Target, a RecA/RadA recombinase from Enterobacterales (possibly a single domain of it): MAKNFVQDGNTIAITATTDITSGSPVIVGDLVAVAITDIASGRTGDGFVSGVFQLPKLAADVIPAGKKVFIKDDVVQLVATDAVAAGYAWEAAAKDVTVIAVKLNG

Starting binder, a nanobody: EVQLVESGGGLVQPGGSLRLSCAASGFTISSVFTAWYRQAPGKGRELVAGIFMSGRTEYADSVKGRFTISRDNAKNTLYLQMNSLRPEDTAVYYCAAFVYSPDLPGALEEYWGQGTLVTVSS

Here is the predicted structure of the unmutated complex.
Amino acid sequence: MAKNFVQDGNTIAITATTDITSGSPVIVGDLVAVAITDIASGRTGDGFVSGVFQLPKLAADVIPAGKKVFIKDDVVQLVATDAVAAGYAWEAAAKDVTVIAVKLNG
Amino acid sequence: EVQLVESGGGLVQPGGSLRLSCAASGFTISSVFTAWYRQAPGKGRELVAGIFMSGRTEYADSVKGRFTISRDNAKNTLYLQMNSLRPEDTAVYYCAAFVYSPDLPGALEEYWGQGTLVTVSS
């Protein structure tokens, strides 16, 4: 094991500035995390930064499997503008489908 | 237990207005994605409007500018204000919530109300 190893990098600490619901996406700098538990405002909890998670998506977006996706305002979308890269679509999602599985951060 | 109860449907003339309500219990509506869907006779269920935790909204193209989704967090109630109603808006309207699963981290469980009928007719 390399002497500079810290951890596997599957989770990250989240310090909540507002109440955070378990399972919801949380932006930590340029990373997208998924909160493991509810985290009250002013408290620190943990979030997943790898794995596949179901997240809400814009219904109008047609997303093929493997497509790079972004998060803005807790919702997955195709457009990168003012959004954070969330990872890749684990499955295709058609128009009017409001949920998509996302592989976080690659 | 999660429950969604729609009300406010009825018969209305073209050009009229109607407000639908969806009373939620068993979860906090501002903590999840909630939406209105509709199903016209012989057709599939389609998204009408949704509101995300952040308050960001989305609408089907067919209703943009005419319908407004909103919520009252104190009453735990979702609303759909429908203006300039047309005969093609005739459908059963359903409230839906997509609640994060307590049993499967990273999964969403969907819940539906029983629906409220809106008929737009002279």

The site is a patch of strands and loops, with target Pro56, Leu58 and Val75 forming a nonpolar surface under binder Phe52. Elsewhere in the binder's CDR2, Ser54 and Arg56 hydrogen-bond to the target segment from Lys72 to Gln77, and Glu58 to the backbone of target Ala59. In CDR3, the backbones of Gly106 and Leu108 bond to target Gln54, while Tyr100 covers target Gly23 and Ser24. Phe33 in CDR1 and Tyr37 in the framework both meet target Thr98.

Numbering runs sequentially along each chain, without an antibody scheme. All structures and changes in binding are computed estimates, and none has been checked by experiment. Each trial is compared with the parent sequence, the best design so far.

Trial 1 combines Phe52Asn, Arg56Tyr and Gly106Tyr, and predicted affinity decreases sharply. The variant cannot be placed reliably, so only the parent's contacts offer clues. A small, polar asparagine is probably a poor substitute for the ring against target Pro56, Leu58 and Val75. Tyrosine may also be unable to reproduce the hydrogen bonds from binder Arg56 to target Gln77 and the backbone of target Lys72.

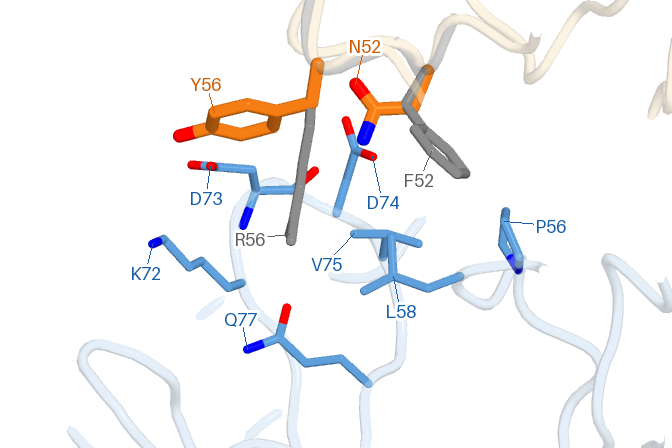
Arg56Tyr and Phe52Asn are laid onto the parent pose near target Pro56, Leu58, Val75 and Gln77, with old side chains gray, new ones orange and target residues blue. Only one of the repeated predictions is pictured each time, with dashes for its possible hydrogen bonds; a bond that most other predictions lack is treated as absent in the text.

With Ser54His, Glu58Gln and Phe98Met, trial 2 scores far below the parent sequence. Binder Ser54 normally hydrogen-bonds to target Asp73 and Asp74, Glu58 bonds to the backbone of target Ala59, and Phe98 rests on target Val99. The new arrangement is uncertain. Histidine may crowd the acidic loop, and glutamine keeps the reach of glutamate but is a weaker hydrogen-bond acceptor.

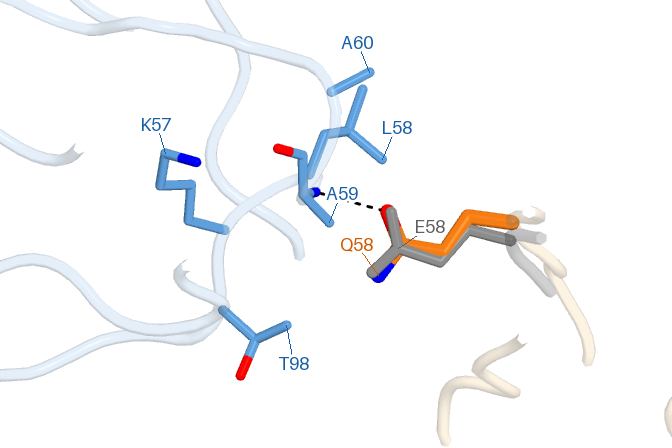
Glu58Gln is shown beside target Leu58, Ala59 and Ala60.

Trial 3 introduces Ser31His, Glu58Met and Gly106Tyr, and predicted binding is much weaker. No dependable pose emerges. In the parent, binder Ser31 only grazes target Thr21, so the other replacements are likelier suspects. Methionine lacks the carboxylate that bonds to target Ala59, and a ring in place of glycine could disturb the backbone pairing with target Gln54.

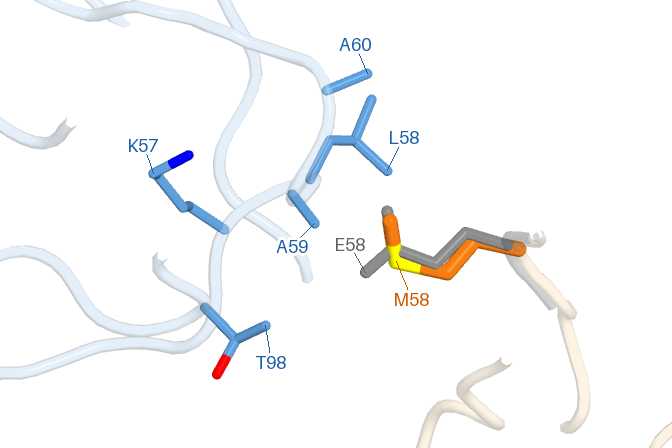
Glu58Met is superimposed on the parent pose near target Leu58, Ala59 and Thr98.

In trial 4, Phe52Tyr and Met53Arg together decrease predicted affinity. The parent's Phe52 sits on the nonpolar patch, and its Met53 lies against target Ser24 and Asp74; the variant's contacts are unresolved. Tyrosine preserves the aromatic ring, whereas arginine puts a bulky charged group in the place of a neutral one. The latter may fit poorly despite the nearby aspartate, though this pair cannot separate the effects.

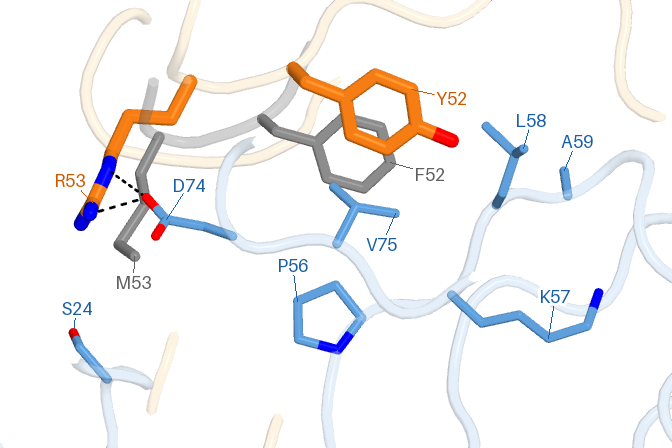
Phe52Tyr and Met53Arg appear with target Ser24, Pro56, Leu58, Asp74 and Val75.

Trial 5 pairs Tyr100Phe with Ala107Lys, and predicted affinity increases greatly. Local contacts hardly change: phenylalanine covers target Gly23 and Ser24 as tyrosine does, and lysine, like alanine, only brushes target Gln54. Farther away, the backbone of binder Leu47 gains a hydrogen bond to target Asp96, binder Glu58 gains one to the backbone of target Ala60, and binder Leu108 reaches target Pro56. Binder Arg56 loses its contact with target Val75.

Removing a hydroxyl that is costly to bury may let the interface settle more closely, but the contacts do not show which replacement matters. Both are carried forward in the new parent sequence.

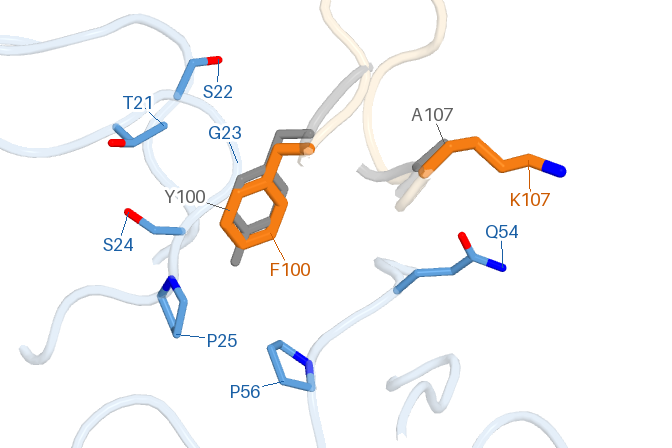
Tyr100Phe and Ala107Lys are shown with target Gly23, Ser24 and Gln54.

Phe33His, Phe100Ser and Lys107Gln make up trial 6, which scores far below the new parent. Binder Phe33 ordinarily lies against target Pro56 and Thr98, and Phe100 against target Gly23 and Ser24. The variant has no clear placement, but exchanging both rings for smaller, more polar groups plausibly sacrifices nonpolar contact.

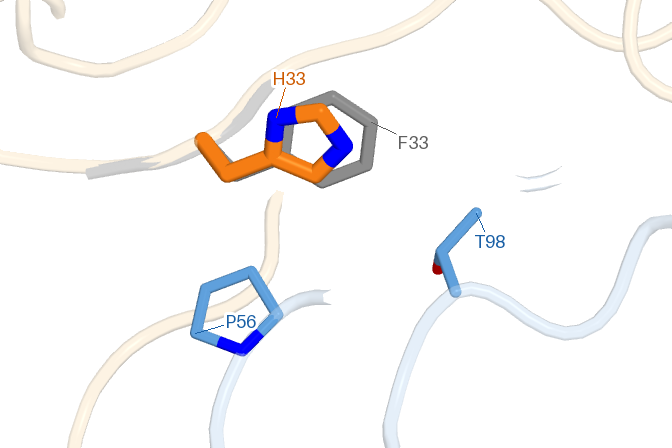
Phe33His is laid onto the parent pose beside target Pro56 and Thr98.

Trial 7 tests Arg56Asp with Gly106Asn; predicted binding is far weaker. The modeled complex is too uncertain to read. Aspartate is short and cannot donate arginine's hydrogen bonds to target Lys72 and Gln77, and it would bring negative charge near target Asp73. Asparagine may also restrict the binder backbone where glycine pairs with target Gln54.

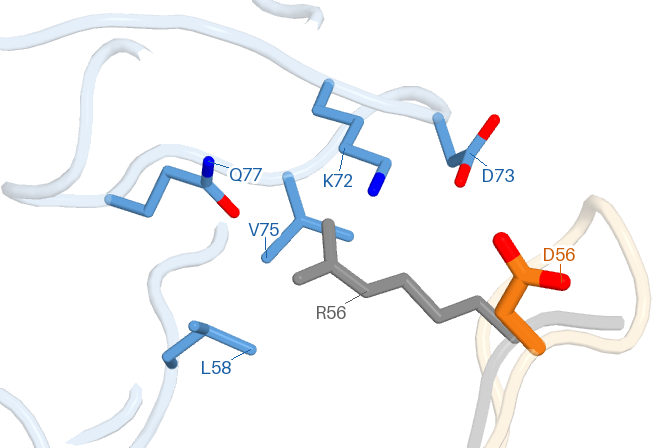
Arg56Asp is overlaid on the parent pose among target Lys72, Asp73, Val75 and Gln77.

For trial 8, the replacements are Arg56His, Glu58Tyr and Gly106Met, and predicted affinity decreases steeply. The parent's Arg56 and Glu58 both lean on target Leu58 while their polar tips bond to the target backbone. Rigid rings probably cannot do both jobs, although no trustworthy pose is available to confirm this. The loss of binder Gly106 again complicates the interpretation.

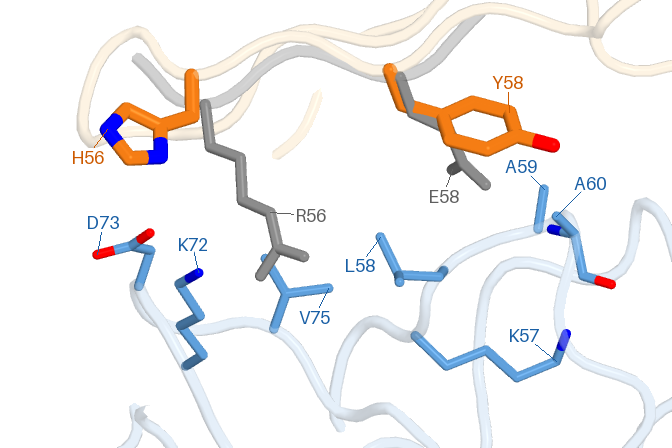
Glu58Tyr and Arg56His are placed on the parent pose near target Leu58, Ala59, Ala60 and Asp73.

Trial 9, Phe52Leu with Ser54Arg, scores far below the parent sequence. Leucine still touches target Val75 but gives up the ring's contacts with target Pro56 and Leu58. Arginine trades serine's hydrogen bond to the backbone of target Asp73 for a salt bridge with target Asp74, and binder Arg56 forms a salt bridge with target Asp73.

Meanwhile, binder Phe33 leaves target Pro56, and binder Leu47 loses its bond to target Asp96. The added charge pairing apparently does not compensate for the lost packing and hydrogen bonds.

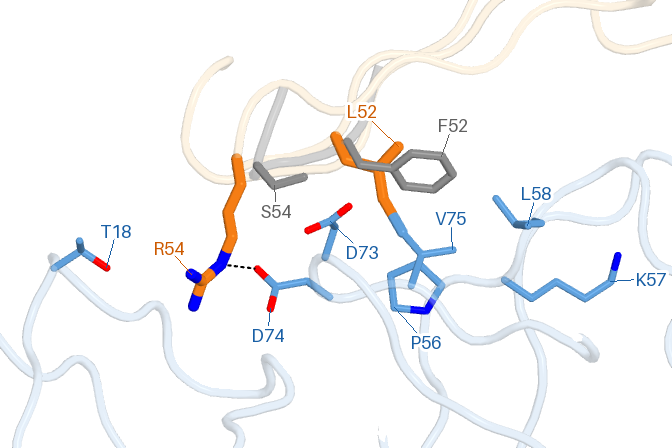
Phe52Leu and Ser54Arg are shown with target Pro56, Leu58, Asp73, Asp74 and Val75.

With Arg56Glu and Glu58Trp in trial 10, predicted binding is much weaker. The binder's position is poorly defined. Reversing arginine's charge would remove its hydrogen-bond donors and could repel target Asp73, while tryptophan has no carboxylate for the backbone of target Ala59 and Ala60.

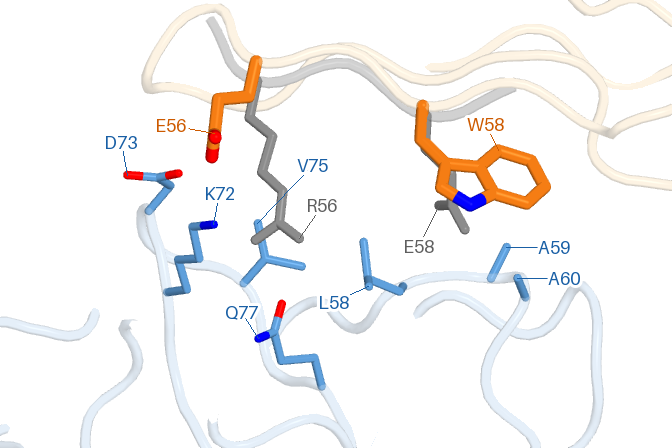
Glu58Trp and Arg56Glu are laid onto the parent pose near target Ala59, Ala60, Asp73 and Gln77.

Trial 11 brings together Phe33Tyr, Ser54Asn and Leu108Glu, with a large decrease in predicted affinity. The pose shifts. The parent's Leu108 nestles against target Gln54, Leu55, Pro56 and Val99; glutamate keeps only the last of these, loses the backbone bond to target Gln54, and bonds to target Thr98 instead. Binder Tyr33 exchanges target Pro56 for Ala59, and binder Tyr37 loses its bond to target Thr98, while binder Asn54 retains the bond to target Asp73. A charge at a largely nonpolar position is a plausible cause of the rearrangement.

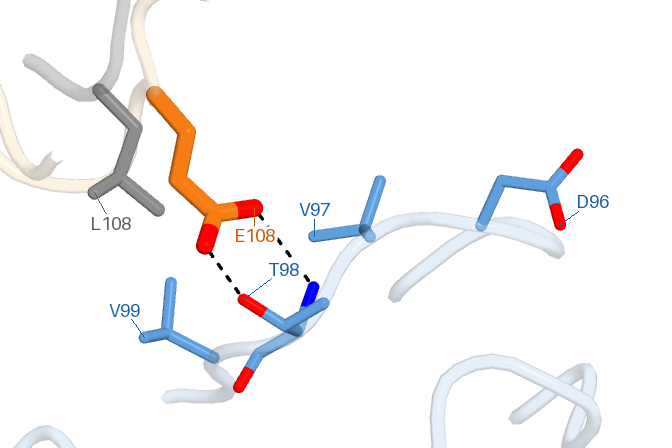
Leu108Glu is shown near target Asp96, Thr98 and Val99, with the parent laid onto the variant's pose.

Glu58Ala and Phe100His put trial 12 far below the parent sequence. Alanine is too short and nonpolar to maintain glutamate's bonds to target Ala59 and Ala60. Histidine offers a ring for target Gly23 and Ser24, but a smaller and more polar one. Either could be responsible, and the model gives no reliable geometry to decide between them.

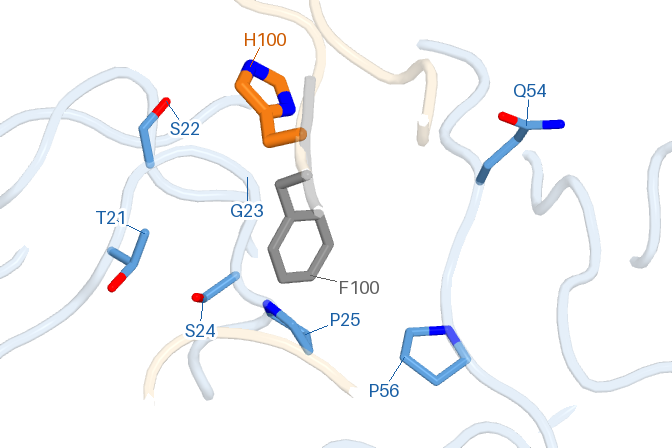
Phe100His appears beside target Gly23, Ser24, Pro25 and Pro56.

Trial 13 makes the replacements Phe98Trp, Phe100Tyr and Lys107Glu, and predicted binding is far weaker. The binder adopts a different pose altogether. Its residue 98 moves from target Val99 to Ala94, its residue 100 leaves target Gly23 and Ser24 for Pro64 and Ala65, and its Glu107 finds no lasting partner. Since Tyr100 is compatible with the original pose in the starting binder, the larger tryptophan or the charge reversal may be more to blame.

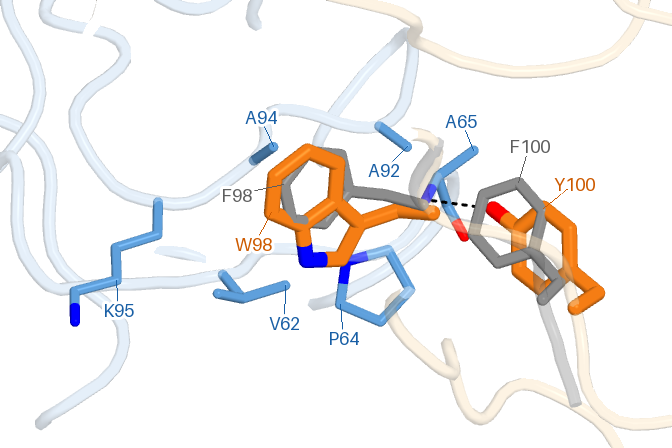
Phe100Tyr and Phe98Trp are shown near target Pro64, Ala65 and Ala94, with the parent laid onto the variant's pose.

In trial 14, Phe52Leu, Phe100Gln and Gly106Leu decrease predicted affinity sharply. New contacts cannot be assigned with confidence. The variant removes the rings that cover the target's nonpolar patch and its Gly23 and Ser24, and it adds bulk where the backbone pairs with target Gln54. Several parts of the interface may therefore suffer at once.

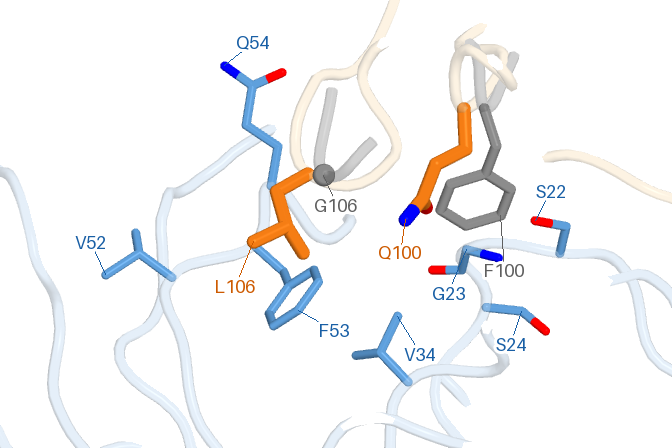
Phe100Gln and Gly106Leu are overlaid on the parent pose near target Gly23, Ser24, Phe53 and Gln54.

Trial 15 combines Arg56Tyr and Glu58Ile and scores far below the parent sequence. No settled binding mode appears. Both new side chains could in principle lie against target Leu58, but isoleucine has no polar tip and tyrosine presents a very different one. Nonpolar contact alone seems insufficient at this pair of positions.

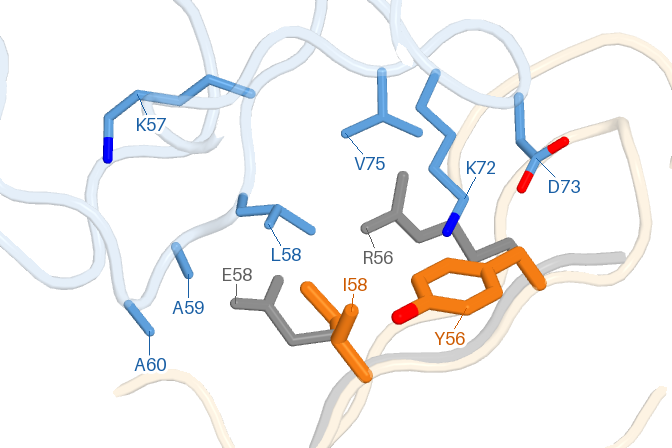
Arg56Tyr and Glu58Ile are superimposed on the parent pose near target Leu58, Ala59, Ala60 and Lys72.

Trial 16 introduces Phe52Tyr, Pro102Arg and Leu108Ile, and predicted binding is stronger. Tyrosine keeps the ring on target Pro56, Leu58 and Val75 and adds a hydrogen bond to the backbone of target Lys57. Where proline has no consistent contact, binder Arg102 forms a salt bridge with target Asp38. Isoleucine preserves the backbone bond to target Gln54 and the packing against target Leu55 and Val99, though not Pro56. Binder Phe100 now reaches target Pro56 as binder Phe33 leaves it, and binder Leu47 loses its bond to target Asp96.

The gain plausibly comes from adding polar contacts while keeping most of the packing, but no replacement is isolated. The presence of Phe52Tyr here suggests that Met53Arg is the liability in trial 4, although the backgrounds differ. All three replacements are kept.

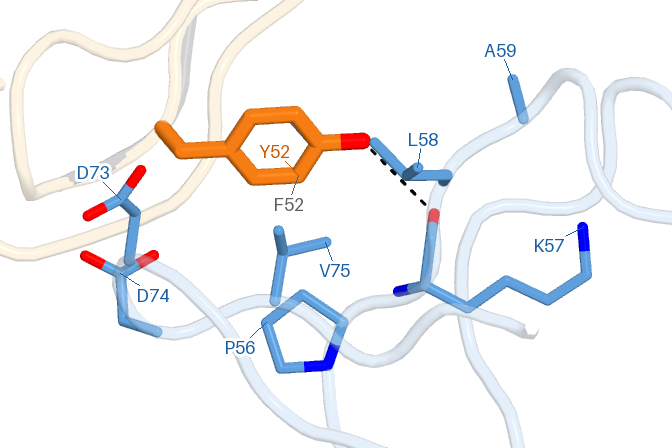
Phe52Tyr is shown with target Pro56, Lys57, Leu58 and Val75.

The best design overall is that of trial 16, carrying Phe52Tyr, Tyr100Phe, Pro102Arg, Ala107Lys and Leu108Ile. It scores far above the starting binder, and its interface is modeled with confidence.

Final sequence: EVQLVESGGGLVQPGGSLRLSCAASGFTISSVFTAWYRQAPGKGRELVAGIYMSGRTEYADSVKGRFTISRDNAKNTLYLQMNSLRPEDTAVYYCAAFVFSRDLPGKIEEYWGQGTLVTVSS

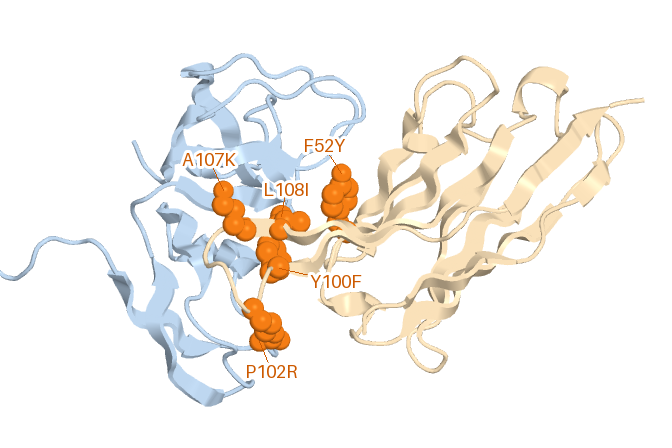
The whole final complex is shown with the target pale blue, the binder pale orange and side chains that differ from the start as orange spheres.

Against this target, the predictions favor a binder with aromatic and aliphatic packing supported by well-placed polar contacts. Because replacements always come in groups, each positional preference is an inference. Binder position 52 suits an aromatic ring over target Pro56, Leu58 and Val75, with tyrosine also reaching the backbone. Phenylalanine is favored at binder positions 33, 98 and 100, and leucine or isoleucine at 108.

Around these, the models favor keeping binder Met53, a small Ser54 at the target's acidic loop, Arg56 and Glu58 for their combination of packing and hydrogen bonds, and Gly106 for pairing with target Gln54. Binder Lys107 beside that same glutamine and Arg102 facing target Asp38 each accompany a gain. The predictions disfavor acidic side chains at binder positions 56 and 108, added bulk at 54 and 106, smaller or polar non-aromatic substitutes for the rings, and salt bridges gained at the expense of the central packing.